Biochemist: A tryptophan on a helix stands out in this site on the KIAA1798 protein, the target of our 81-residue minibinder.

The target sequence is: GSSGSSGVKPPHGFQKKMKLEVVDKRNPMFIRVATVADTDDHRVKVHFDGWNNCYDYWIDADSPDIHPVGWCSKTGHPLQPPLSPLELMEASEHGGCSTPGSGPSSG

The starting binder is: MSDEEALAELFRLLAAGDYDGLARFFRERASPSQKRFLLRRLRADREFAENAPYPSEELRRRVVRKYERAIEAAERVLAEQ

Backbone model:
């Protein structure tokens, strides 16, 4: 008999280091290269390649926001490359990882 | 409503599984050109998901079903016209 503890593998089948093509929540017209950074029974942790890890987040494995590799090529949607170092510096200066904007409403 | 805002709303409703909200959004908020654009996008995404290398067949089927339900809701709104 086993020792009573079994390794639980996620039923969805994603594993760390798998590549994804993921909708950018800030700009849903953009699809970006991402990597599975971690997994849960029902979720994956998304890391956008070349971006700060503060953009990492958990999402359900069956979410329509995440796609297997090849999605952009098949659908004809442009795939965004990782940001250049200059673009990353500029994004950080202007709120890349800052508070998500829960301040006062509307102009 | 901009095309970016319309896509964001579509994806939010789809991720939440809120197909009644998606139908209402199509009927009340999306322009005629946006309805066509969003439906074309849903159909393309569904087609990709059908053939995509998901790590499990159950996962692929669940994703495809979400798109199918969204397409059905959208098509019902269009058929009302």

Structural biologist: Every structure and effect here is predicted, with no measurement behind it. Each variant is built on the best design so far, the template, and compared with it. Residues are the binder's unless I assign them to the target.

Biochemist: True or false: p.Phe48Leu + p.Pro55Leu changes binding very little.

Structural biologist: False; predicted binding deteriorates sharply. In the template, Phe48 on helix 3 rests against target Pro68, Gly70, Trp71 and Lys74, while loop residue Pro55 meets target Gly13 and Phe14. The variant has no reliable placement, and this pair alone cannot tell us which substitution is responsible.

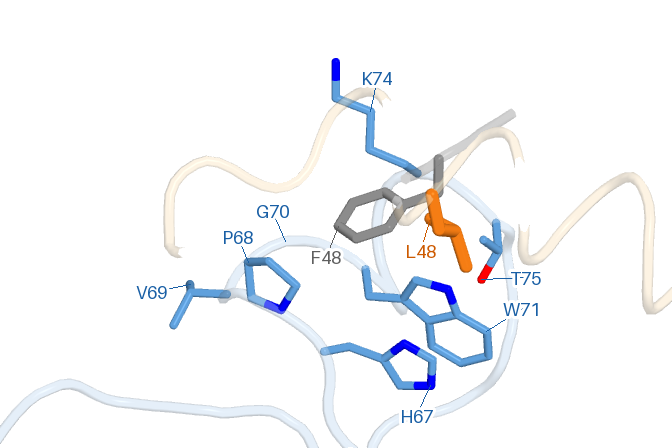
Laid onto the template's pose, p.Phe48Leu appears with the old side chain gray, the new one orange, and target residues including Pro68, Trp71 and Lys74 blue. Throughout, dashed lines are the polar contacts of just the one model drawn; a bond that most other predictions lack is treated as absent in the text.

Biochemist: True or false: p.Ala15Pro + p.Tyr54Asp would outperform the template.

Structural biologist: False, it is predicted to underperform badly. Ala15 on helix 1 only grazes target Pro64, and loop residue Tyr54 lies against target Pro68. No dependable binding mode remains. Proline may disrupt the helix, and aspartate is probably a poor partner for a nonpolar ring.

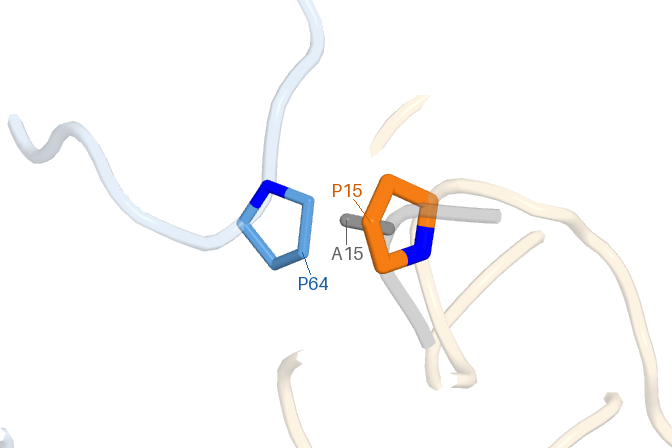
The p.Ala15Pro substitution is overlaid on the template's pose beside target Pro64.

Biochemist: Good or bad for binding: p.Asn51Glu + p.Arg62His?

Structural biologist: Good, by prediction, and this becomes the template. Position 51 on helix 3 goes from no lasting contact to a salt bridge with target Lys74. On helix 4, His62 trades arginine's salt bridge to target Asp62 for a hydrogen bond and also touches target Pro10. Either substitution could contribute.

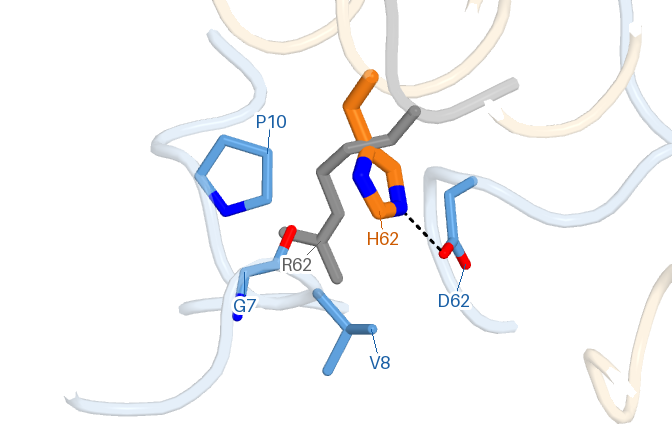
The p.Arg62His substitution is shown with target Pro10 and Asp62.

Biochemist: Should I expect p.Arg61Gln + p.Leu78Val to leave binding intact, or change it?

Structural biologist: Expect it to stay intact. Neither of these helix 4 positions engages the target steadily, before or after. Ties are not carried forward.

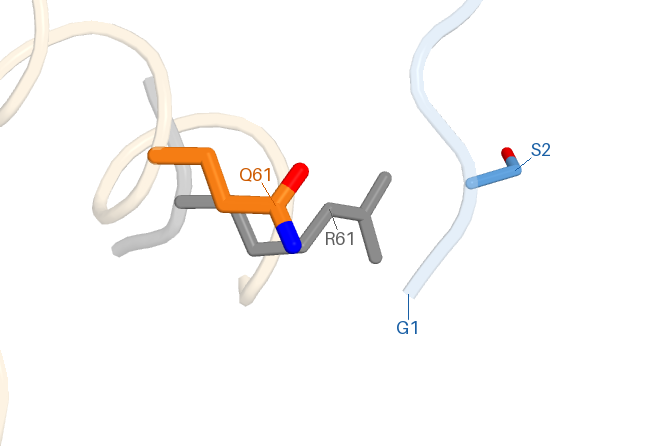
The p.Arg61Gln substitution is shown with target Gly1 and Ser2.

Biochemist: So if I introduce p.Ala8Gly, does binding go down?

Structural biologist: No, predicted binding holds steady. Ala8 on helix 1 has no persistent contact in this template, and glycine just brushes target Pro28, so the methyl group seems dispensable.

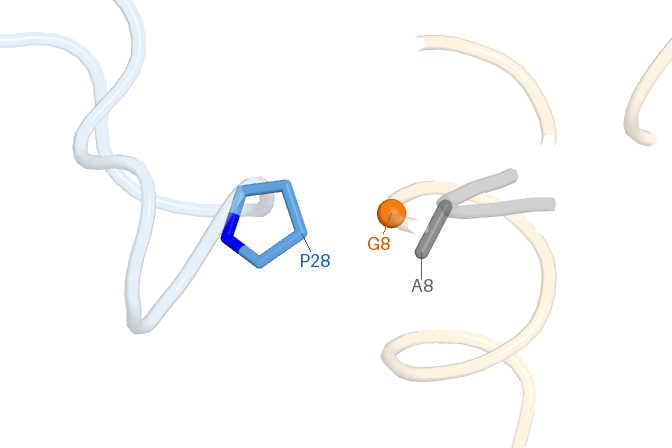
The p.Ala8Gly substitution appears beside target Pro28.

Biochemist: Evaluate p.Glu51Asn: better binder, worse binder, or equivalent?

Structural biologist: Equivalent, as modelled. Restoring asparagine removes the salt bridge to target Lys74 at no evident cost, which suggests that His62 supplies the earlier gain.

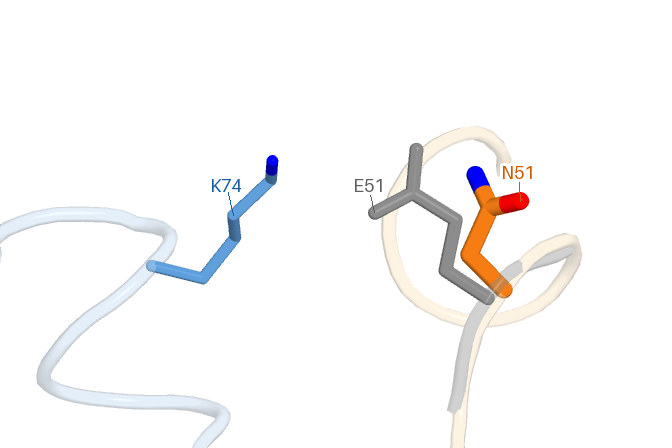
The p.Glu51Asn substitution appears beside target Lys74.

Biochemist: True or false: p.Pro53Leu changes binding very little.

Structural biologist: True, in the prediction. Loop residue Pro53 sits against target Pro68, whereas leucine hardly reaches it, so that particular contact appears to matter little.

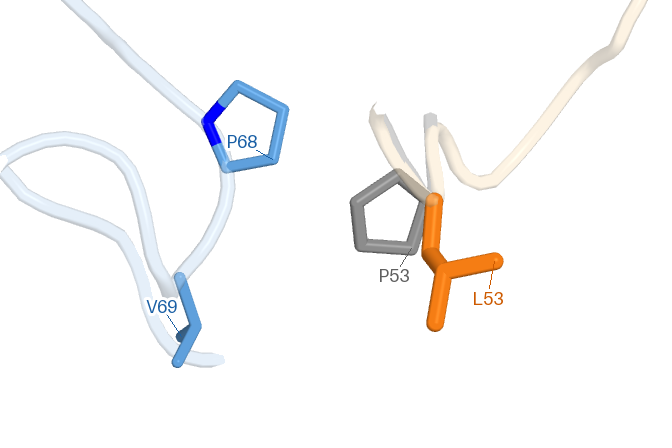
The p.Pro53Leu substitution is drawn with target Pro68 and Val69.

Biochemist: True or false: p.Tyr54Ile + p.Lys66Asn would outperform the template.

Structural biologist: False, its computed binding falls far short. It gives up both the aromatic ring against target Pro68 and the helix 4 lysine that pairs with target Asp62, and it cannot be placed with confidence. Either loss might be enough.

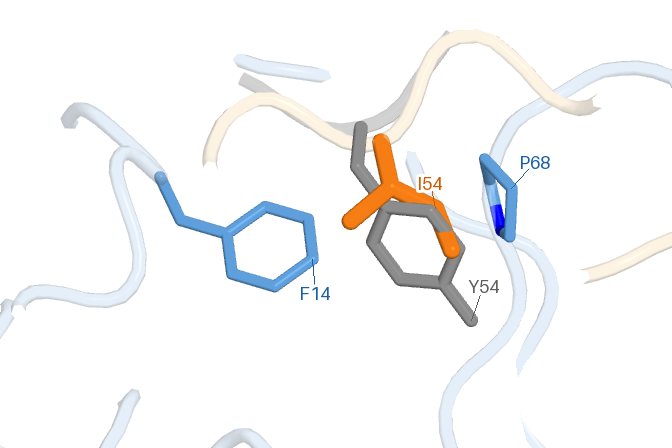
The p.Tyr54Ile substitution is drawn with target Phe14 and Pro68.

Biochemist: Good or bad for binding: p.Leu7Ile + p.Ala15Gly?

Structural biologist: Neither good nor bad, as predicted. Position 7 loses its hold on target Met29, and position 15, which touches target Pro64 in this template, now only skims it. These helix 1 contacts seem forgiving.

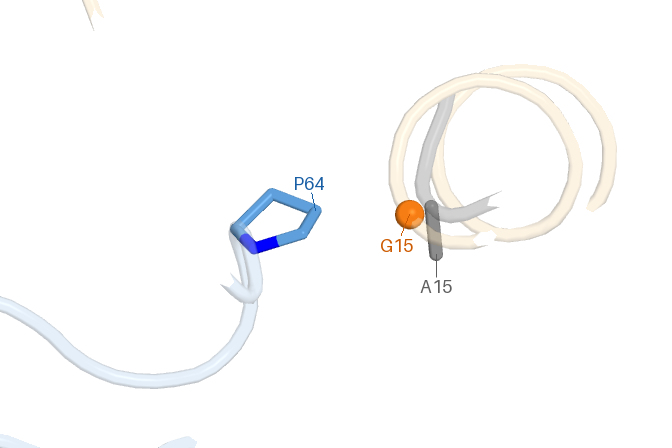
The p.Ala15Gly substitution is shown beside target Pro64.

Biochemist: Should I expect p.Glu4Lys + p.Leu14Asn to leave binding intact, or change it?

Structural biologist: The prediction leaves it intact. Position 4 still leans on target Met29 despite the reversed charge, and position 14 still meets target Pro64 despite turning polar. Helix 1 again looks tolerant.

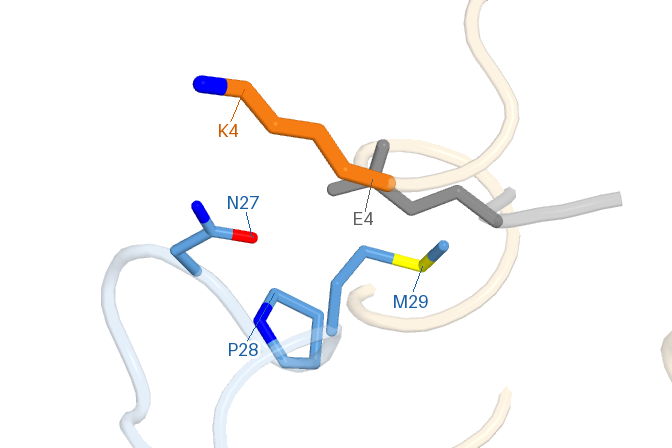
The p.Glu4Lys substitution appears with target Asn27, Pro28 and Met29.

Biochemist: So if I introduce p.Leu59Ile + p.His62Arg, does binding go down?

Structural biologist: No, predicted binding goes up, making this the template. On helix 4, Ile59 keeps target His12 and Asp62 as neighbours but exchanges target Phe14 for Ala61. Arg62 restores the salt bridge to target Asp62.

The binder also shifts, with Arg41 gaining a hydrogen bond to target His77, and Phe11 moving from target Pro64 to Pro28. Since histidine seems preferable alongside Leu59, the benefit may come from isoleucine or from the combination; neither is isolated.

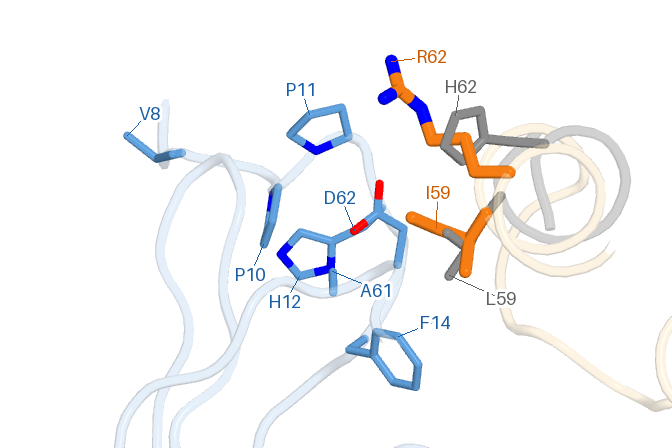
The p.Leu59Ile + p.His62Arg pair is shown with target residues including His12, Phe14, Ala61 and Asp62.

Biochemist: Evaluate p.Asp45Glu: better, worse, or equivalent?

Structural biologist: A worse binder, by prediction. The longer acid on helix 3 stays against target Trp71 and adds a hydrogen bond to target His67. However, Arg41 loses target His77, Phe48 loses target Thr75, and Ala49 loses target Trp71. The new bond probably fails to repay that disturbance.

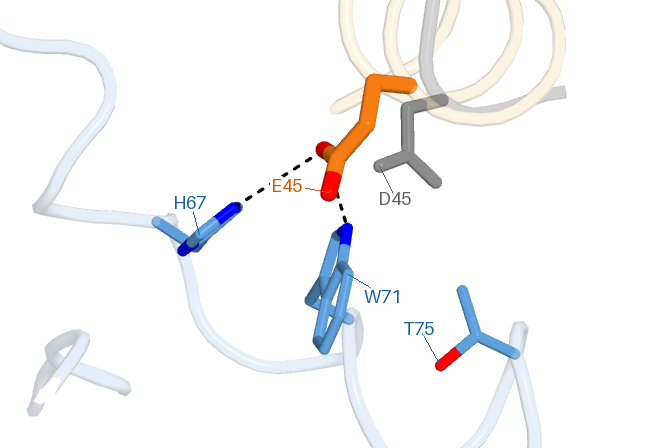
The p.Asp45Glu substitution is drawn with target His67, Trp71 and Thr75.

Biochemist: True or false: p.Tyr54Trp changes binding very little.

Structural biologist: False; modelled binding deteriorates severely. Tyrosine lies on target Pro68, but tryptophan yields no trustworthy arrangement. Being aromatic is apparently insufficient. A need for tyrosine's size and shape would also fit the aspartate and isoleucine variants, although each carries a second substitution.

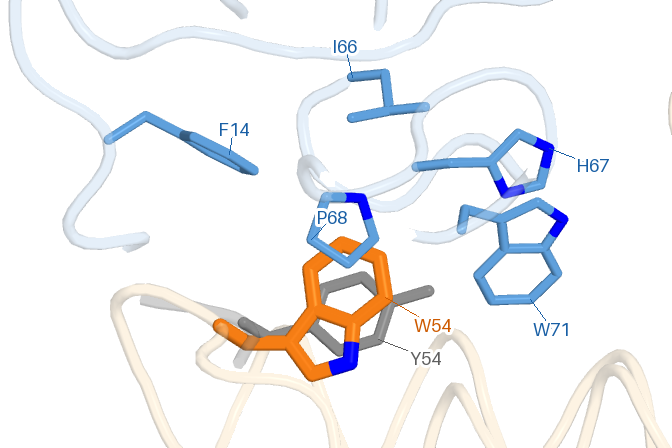
The p.Tyr54Trp substitution appears among target residues including Phe14, Pro68 and Trp71.

Biochemist: True or false: p.Pro55Leu alone would outperform the template.

Structural biologist: False, it is expected to underperform by a wide margin. Proline nestles against target Gly13 and Phe14, while leucine leaves the binder's position uncertain. The compact, rigid ring may both fit there and shape the loop. This substitution could therefore explain the first variant's result without any harm from Leu48.

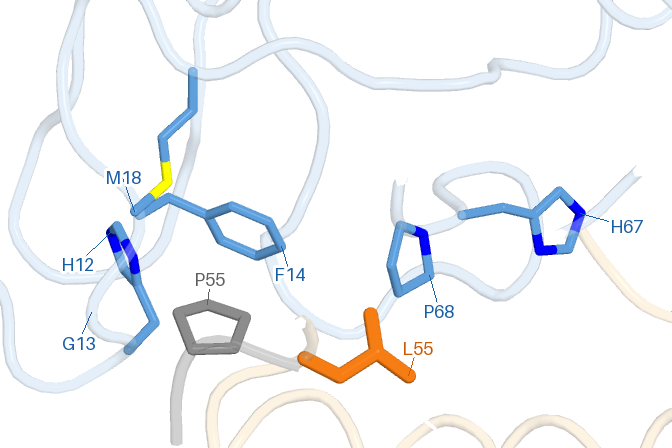
The p.Pro55Leu substitution is overlaid on the template's pose near target Gly13, Phe14 and Pro68.

Biochemist: Good or bad for binding: p.Leu14Trp + p.Ser56Tyr?

Structural biologist: Bad, as computed. Position 14 leaves target Pro64 for target Trp71 and His77. In the loop, Ser56 hydrogen-bonds to the target backbone at His12, whereas Tyr56 bonds to it at Pro10 and spreads over nearby residues. The binder shifts, and helix 1 loses contacts with target Pro28 and Met29. The added bulk may push it out of a better fit.

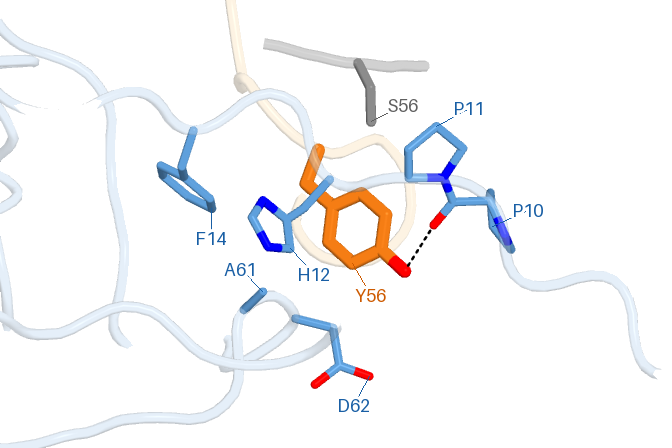
The p.Ser56Tyr substitution is shown with target residues including Pro10, Pro11, His12 and Asp62.

Biochemist: Should I expect p.Phe48Thr to leave binding intact, or change it?

Structural biologist: Expect a large change for the better, and a new template. Threonine touches target Trp71, Lys74 and Thr75, just as phenylalanine does, and Glu51 regains its salt bridge to target Lys74. That bridge is dispensable in an earlier template, so the contacts do not really explain so large a gain. Perhaps a smaller side chain lets helix 3 settle more comfortably.

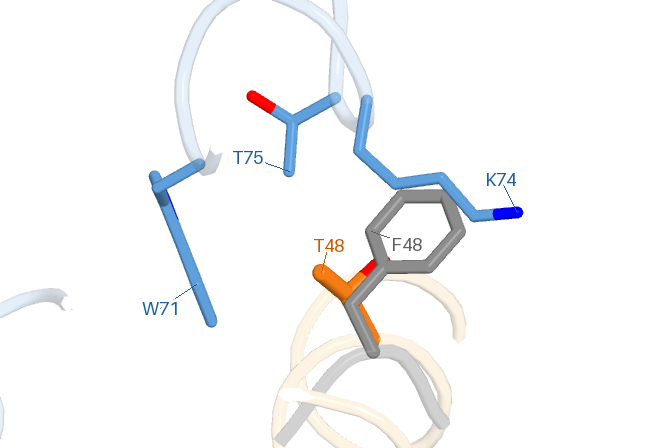
The p.Phe48Thr substitution is drawn with target Trp71, Lys74 and Thr75.

Biochemist: Which design comes out best overall?

Structural biologist: The one carrying p.Phe48Thr + p.Asn51Glu + p.Leu59Ile, with position 62 back to arginine. Its predicted binding is far better than the starting design's, and its interface is modelled with confidence.

Its sequence is: MSDEEALAELFRLLAAGDYDGLARFFRERASPSQKRFLLRRLRADRETAEEAPYPSEEIRRRVVRKYERAIEAAERVLAEQ

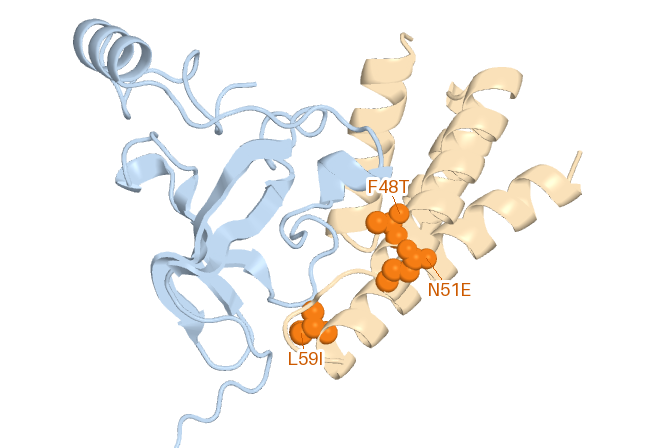
The final complex has the target in pale blue and the binder in pale orange, with side chains that differ from the start as orange spheres.

Biochemist: So what does this target want from a binder?

Structural biologist: The predictions favor a closely fitted loop, with Tyr54 on target Pro68 and Pro55 on target Gly13 and Phe14. Against target Trp71, they prefer short side chains: threonine over phenylalanine at 48, and aspartate over glutamate at 45. Around target Asp62, the favored design combines branched, nonpolar Ile59 with positive Arg62 and Lys66, though their separate contributions are unresolved.

Much of helix 1 and positions 51, 53, 61 and 78 appear to accept modest changes. The predictions argue against replacing Tyr54 or Pro55, lengthening Asp45, or enlarging positions 14 and 56 together, even where a larger side chain makes new contacts.